The target is the sulfur reduction protein DsrE: MSDSKIAVVIYEPIGSDASRVYRGLKTALEFKQAGDNVVVVFDGSGVESLAAISDPSHKMNPLAVALQDNILGACGFCVTSHQVSDPIATGGWPLLTDNKGEASIRNLVVDGYQILNF

The starting binder is a nanobody (VHH): QVQLVESGGGMVQPGGSLRLSCAASGFTFDEYFDSWVRRAPGKGPEWVSTIYSDSDIISYADSVKGRFTISRDNAKNTLYLQMNSLKPEDTALYYCARYTDTEEELIEVHWGQGTQVTVSS

In silico complex, binder last:
Amino acid sequence: MSDSKIAVVIYEPIGSDASRVYRGLKTALEFKQAGDNVVVVFDGSGVESLAAISDPSHKMNPLAVALQDNILGACGFCVTSHQVSDPIATGGWPLLTDNKGEASIRNLVVDGYQILNF
Amino acid sequence: QVQLVESGGGMVQPGGSLRLSCAASGFTFDEYFDSWVRRAPGKGPEWVSTIYSDSDIISYADSVKGRFTISRDNAKNTLYLQMNSLKPEDTALYYCARYTDTEEELIEVHWGQGTQVTVSS
Repeated sequence: MSDSKIAVVIYEPIGSDASRVYRGLKTALEFKQAGDNVVVVFDGSGVESLAAISDPSHKMNPLAVALQDNILGACGFCVTSHQVSDPIATGGWPLLTDNKGEASIRNLVVDGYQILNF
Repeated sequence: QVQLVESGGGMVQPGGSLRLSCAASGFTFDEYFDSWVRRAPGKGPEWVSTIYSDSDIISYADSVKGRFTISRDNAKNTLYLQMNSLKPEDTALYYCARYTDTEEELIEVHWGQGTQVTVSS
């Protein structure tokens, strides 16, 4: 079996239903703990979730920081359009712009990642 | 009742060292994260370091990498932060936090009272 490569892509905003964001981050953590190649991408409204959980007072902050080396970043266009540029920059998160200013999910697939959407 | 109690803060000159402790009691969950978070005068909370219980996942803020070391003694249920090469910008109230991860609910967070670290000549 070839090496597994997993991309967890989080679209869910943190809002009133944080359960999907939580499940996505816990899934990424499971792969990390198993020693798998896992990356995390925040796309669409999911960039709001990264912005929120970057705050140390947020109860889900430890999931973000435990995955700090696995988080590839947030969609660049989405960060601007969702008005979370400042918290994303403060958190030191990379912006993903390969698809004409947006994150490129296609590039993940071409690079051999299996995509899990949340 | 769950409780987190920090100790070990104090005044130290630049370049000095301190070791902070955080004693935990009353927790019944096996899966949790422990963090150190600091709040400098006039600033919001700044994450310092996190350790995941019973795992080798440890993370540090860039500003403290190489100078601070987080550790846990599970037998004593005590979290530590060894702080070396202290700088004036490390001056802050240092809090420990435990995030308990339940299978049925979102993460619950508990905070200690904080211990003051002051780095000045």

The site on DsrE comprises a helix bearing Y22, K26, L29, K32 and Q33, a loop that includes P56 to K59, and a second helix bearing M60, P62, L63, V65 and A66. The nanobody meets it with all three CDRs and part of its framework. Residues are numbered sequentially along each chain, not by an antibody scheme.

All structures and effects on binding are computed, not measured. Each candidate makes one replacement in the parent, the best design up to that point.

## Candidate 1: Y99L

In CDR3, Y99 hydrogen-bonds to the backbone of target P56 and rests against K59 and P62. Replacing it with leucine is predicted to impair binding. L99 touches target P62 and L63 but gives up P56 and K59, suggesting that a branched side chain follows the target loop less well than a flat ring.

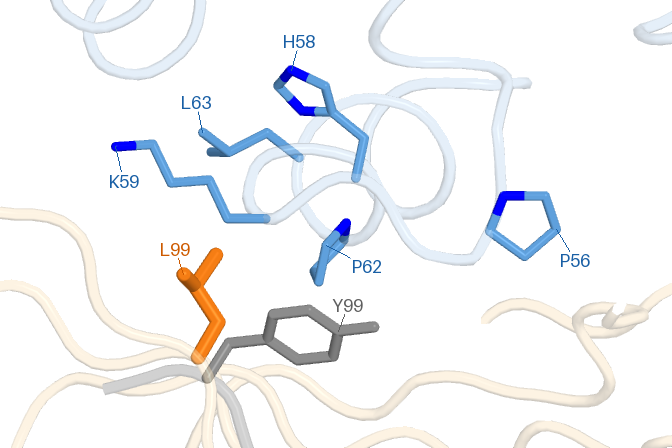
Y99L near target P56, K59, P62 and L63, with the old side chain gray, the new one orange and target residues blue. The close-ups each come from a single predicted structure, whose polar contacts are dashed; the text follows the consensus of the predictions, so the two can differ.

## Candidate 2: V109Q

V109 in CDR3 has no persistent contact with DsrE. With glutamine here, the modelled interface improves, and V109Q is carried forward. Q109 hydrogen-bonds to the backbone of target S57, probably because it has the reach and polar tip that valine lacks. Meanwhile, binder F33 trades target L29 for A66.

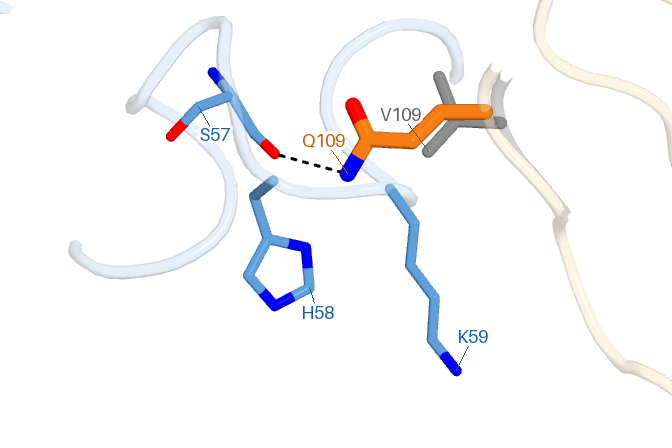
V109Q beside target S57, H58 and K59.

## Candidate 3: Q109Y

Tyrosine replaces the glutamine bonded to target S57. This candidate is far less likely to bind, by the model. Y109 finds no lasting partner, and the salt bridge from binder E31 to target K26 is among the other losses. The rigid ring probably cannot place its hydroxyl where the amide sat.

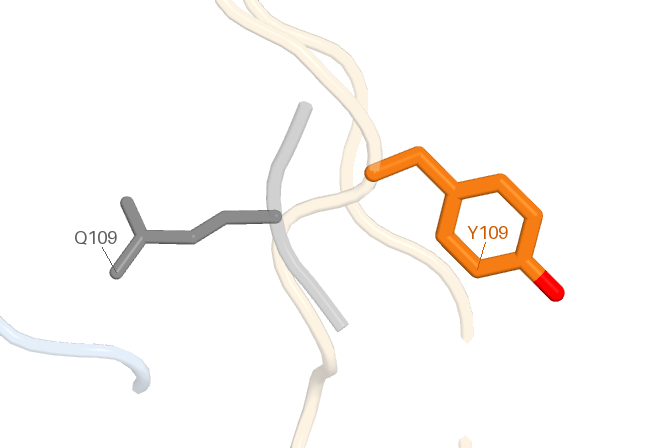
Q109Y, with the parent laid onto the new pose and no target residue near enough to draw.

## Candidate 4: D101F

D101 in CDR3 forms a hydrogen bond with target Y22 and a salt bridge with K26. Phenylalanine in its place is expected to enhance affinity, and this candidate becomes the parent. F101 lies against the same two residues without either polar bond. The tyrosine ring and the lysine's hydrocarbon stem apparently suit a nonpolar neighbour.

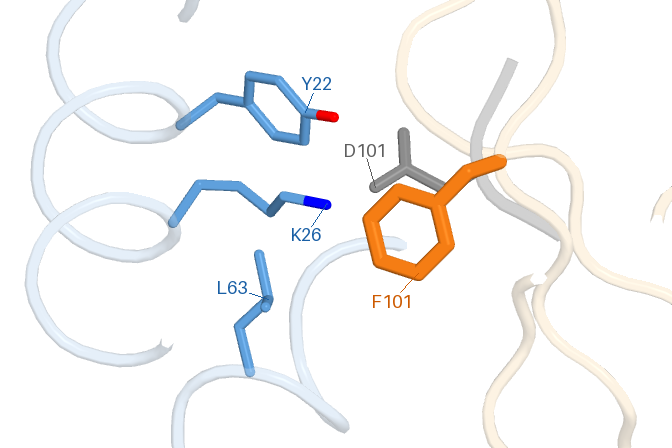
D101F with target Y22, K26 and L63.

## Candidate 5: I107D

I107 in CDR3 nestles among target Y22, K59 and M60. Aspartate here is predicted to be strongly deleterious. D107 keeps only K59, and binder Y99 loses its hydrogen bond to target P56. Even with a lysine nearby, a short, charged group seems ill suited to this largely nonpolar patch.

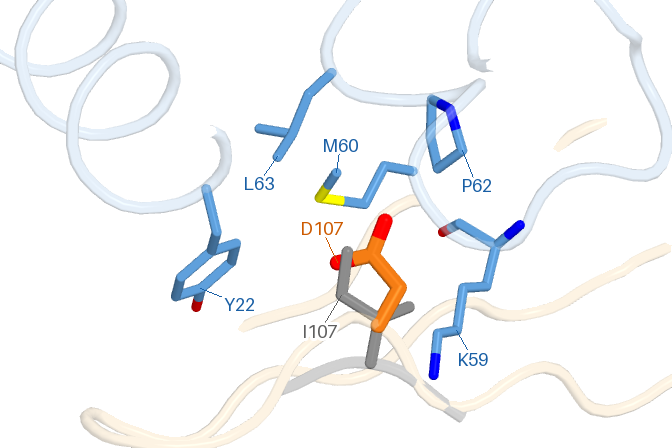
I107D among target Y22, K59 and M60.

## Candidate 6: F33Y

F33 in CDR1 sits on target P62, L63 and A66, and tyrosine adds a hydroxyl to its ring. The modelled interface deteriorates sharply. Y33 retains all three partners, so its own contacts do not explain the result. The hydroxyl may disturb CDR2, where binder Y52 and I57 lose contacts with the first target helix.

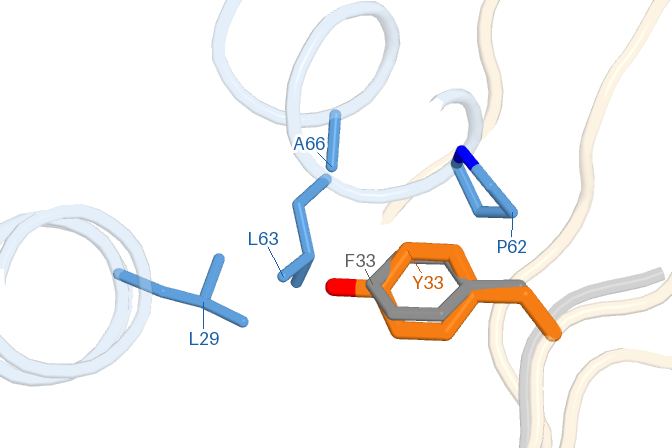
F33Y facing target L29, P62, L63 and A66.

## Candidate 7: F33S

Serine removes the ring that covers target P62, L63 and A66. A large drop in affinity is expected. S33 only grazes P62, and the likely cost is the loss of nonpolar packing in the middle of the site.

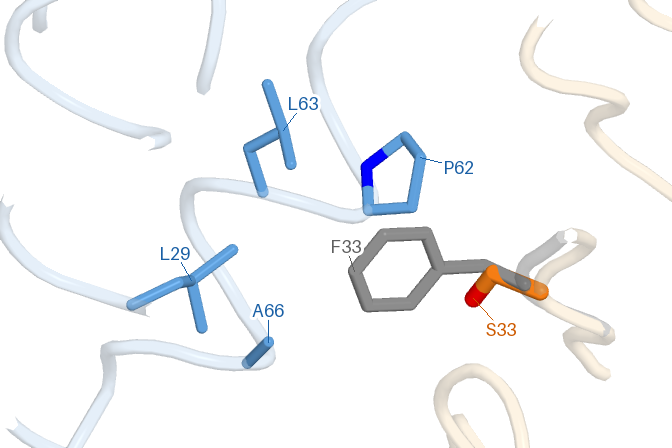
F33S near target L29, P62, L63 and A66.

## Candidate 8: I107V

Valine trims one carbon from the isoleucine that touches target Y22, K59 and M60. By the model, the nanobody becomes less likely to bind. V107 holds none of these contacts consistently, which suggests that the position needs reach as well as nonpolar character.

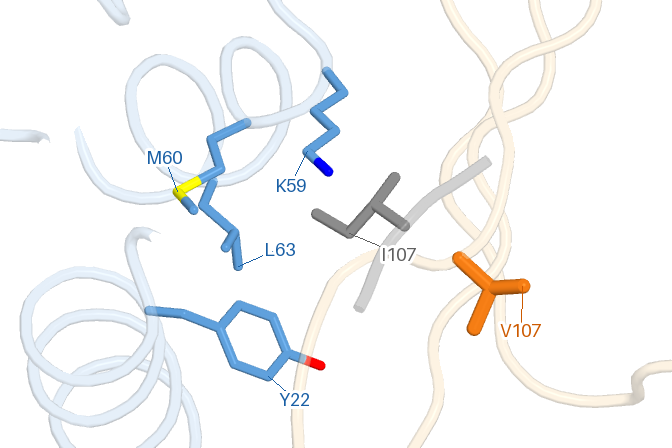
I107V with target Y22, K59, M60 and L63.

## Candidate 9: F101Y

The parent's F101 leans on target Y22 and K26. Converting it to tyrosine is predicted to be deleterious. Y101 stays with Y22 but leaves K26, perhaps because the ring shifts to accommodate its hydroxyl. As with aspartate, a polar group appears less suitable here than a plain ring.

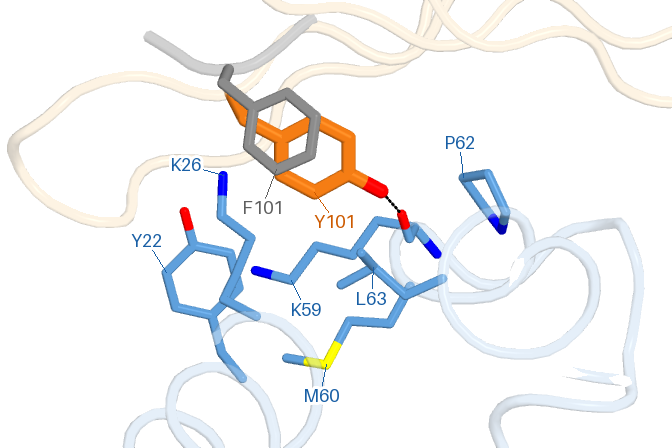
F101Y beside target Y22, K26 and L63.

## Candidate 10: I107F

A larger, aromatic side chain replaces the isoleucine lodged against target Y22, K59 and M60. The change is expected to reduce affinity. F107 keeps all three partners and adds a hydrogen bond from its backbone to K59, so its contacts offer no clear explanation. Crowding is possible, since binder F101 exchanges target K26 for P62.

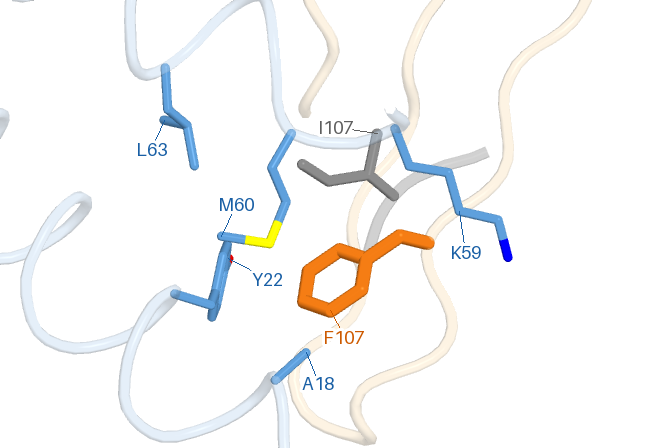
I107F among target A18, Y22, K59 and M60.

## Candidate 11: F33I

Isoleucine offers a branched, nonpolar alternative to the ring on target P62, L63 and A66. It is predicted to impair binding severely. I33 reaches only P62, and binder Y99 loses its hydrogen bond. Taken with serine and tyrosine, this points to a close fit for an unsubstituted phenyl ring.

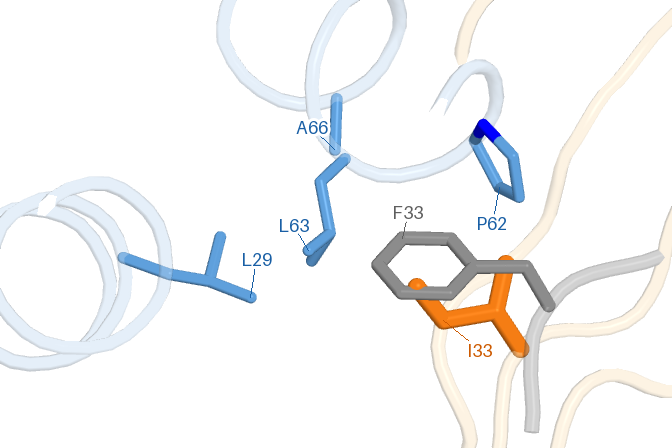
F33I facing target L29, P62, L63 and A66.

## Candidate 12: Q109K

In the current parent, Q109 bonds to the backbone of target S57 and also touches K59. With lysine, the modelled interface deteriorates markedly. K109 settles on no target residue, and binder W47 and Y99 both lose interactions with target P56. Repulsion from target K59 may compound the loss of the amide's hydrogen bond.

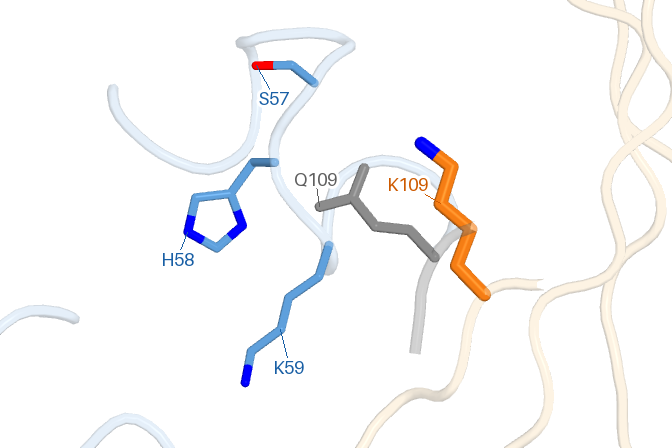
Q109K beside target S57, H58 and K59.

## Candidate 13: Y99H

Histidine puts a smaller ring where Y99 bonds to target P56 and contacts K59 and P62. The replacement is predicted to be neutral, and the parent keeps tyrosine. H99 preserves the packing without the hydrogen bond, so the ring may matter more than the bond. A new hydrogen bond from the backbone of binder Y60 to target Q68 could also compensate.

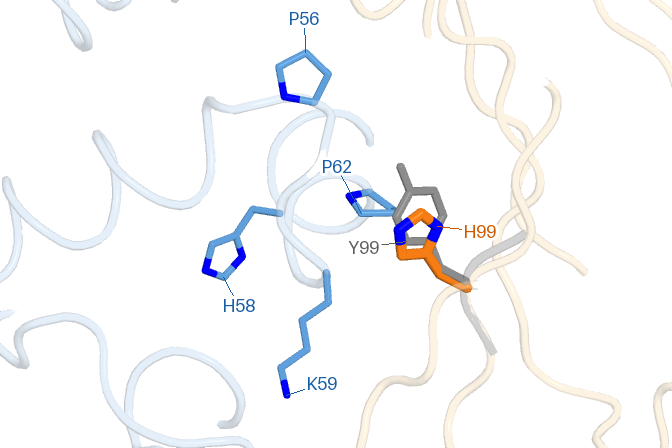
Y99H with target P56, H58, K59 and P62.

## Candidate 14: Y52K

Y52 in CDR2 lies across target L29 and Q33. Lysine here is predicted to be beneficial and is carried forward. K52 touches only Q33, and binder Q109 slips off target K59. However, framework residues P45 and W111 now meet target P56, and the backbone of binder Y60 bonds to target Q68. The gain may therefore come from how the whole nanobody sits.

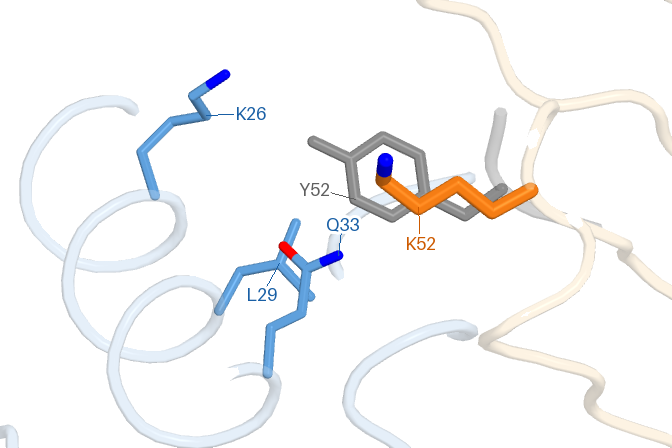
Y52K near target K26, L29 and Q33.

## Candidate 15: D56S

Serine replaces D56 of CDR2, which hydrogen-bonds to target Q33. Predicted binding is essentially unchanged, and aspartate stays. S56 makes a bond to the same residue, although binder I57 loses touch with target K32. The negative charge seems dispensable.

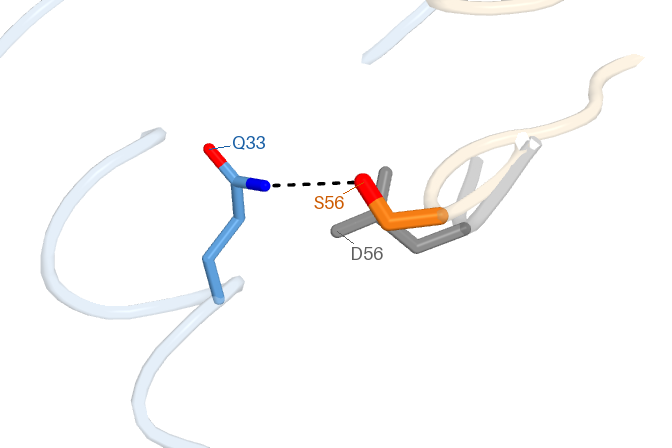
D56S beside target Q33.

## Candidate 16: Y99W

Tryptophan enlarges the side chain that bonds to target P56 and rests on K59 and P62. By the model, this candidate is much less likely to bind. W99 keeps the packing but bonds to the backbone of K59 instead, while binder W111 parts from target P56. Since histidine is tolerated without the P56 bond, excess bulk is the likelier cause.

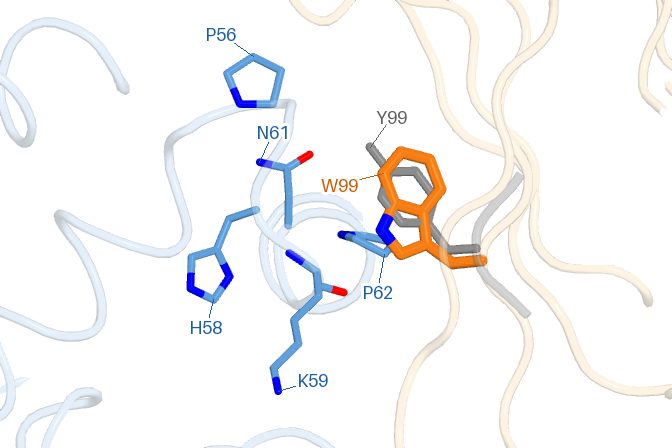
Y99W with target P56, K59, N61 and P62.

## The resulting design

The best design overall combines V109Q, D101F and Y52K: QVQLVESGGGMVQPGGSLRLSCAASGFTFDEYFDSWVRRAPGKGPEWVSTIKSDSDIISYADSVKGRFTISRDNAKNTLYLQMNSLKPEDTALYYCARYTFTEEELIEQHWGQGTQVTVSS

By the model, it is far more likely to bind than the starting nanobody, and its interface is predicted with confidence. In this complex, binder F101 lies against target Y22 and L63, and binder E105 forms a salt bridge with target R23.

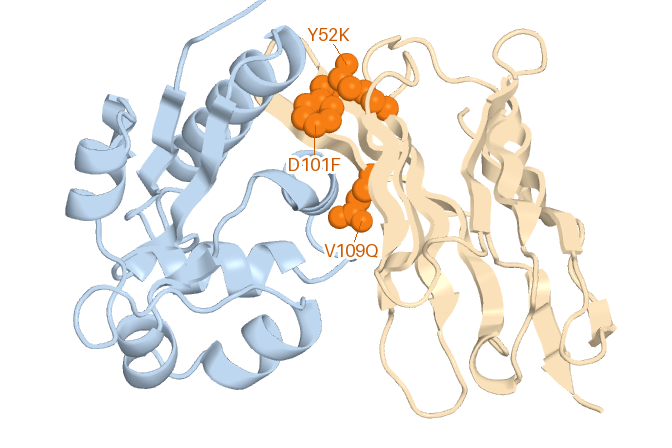
The final complex, with DsrE pale blue, the nanobody pale orange and the side chains that differ from the start as orange spheres.

## What DsrE asks of a binder

The predictions favor a closely fitted nonpolar core. On the binder, this means phenylalanine at 33 over target P62, L63 and A66, phenylalanine at 101 against target Y22, and isoleucine at 107 among target Y22, K59 and M60. Along the target loop, they favor a single ring, tyrosine or histidine, at binder position 99, and glutamine at 109 to reach the backbone of target S57.

At binder position 52, lysine is preferred to tyrosine, possibly because it lets the framework settle against the target. Position 56 accepts either aspartate or serine as a partner for target Q33.

The predictions disfavor adding a hydroxyl to binder F33 or F101, removing the ring at 33 or 99, and enlarging 99 to tryptophan. They also count against a shorter, charged or bulkier residue at 107, and against tyrosine or lysine at 109.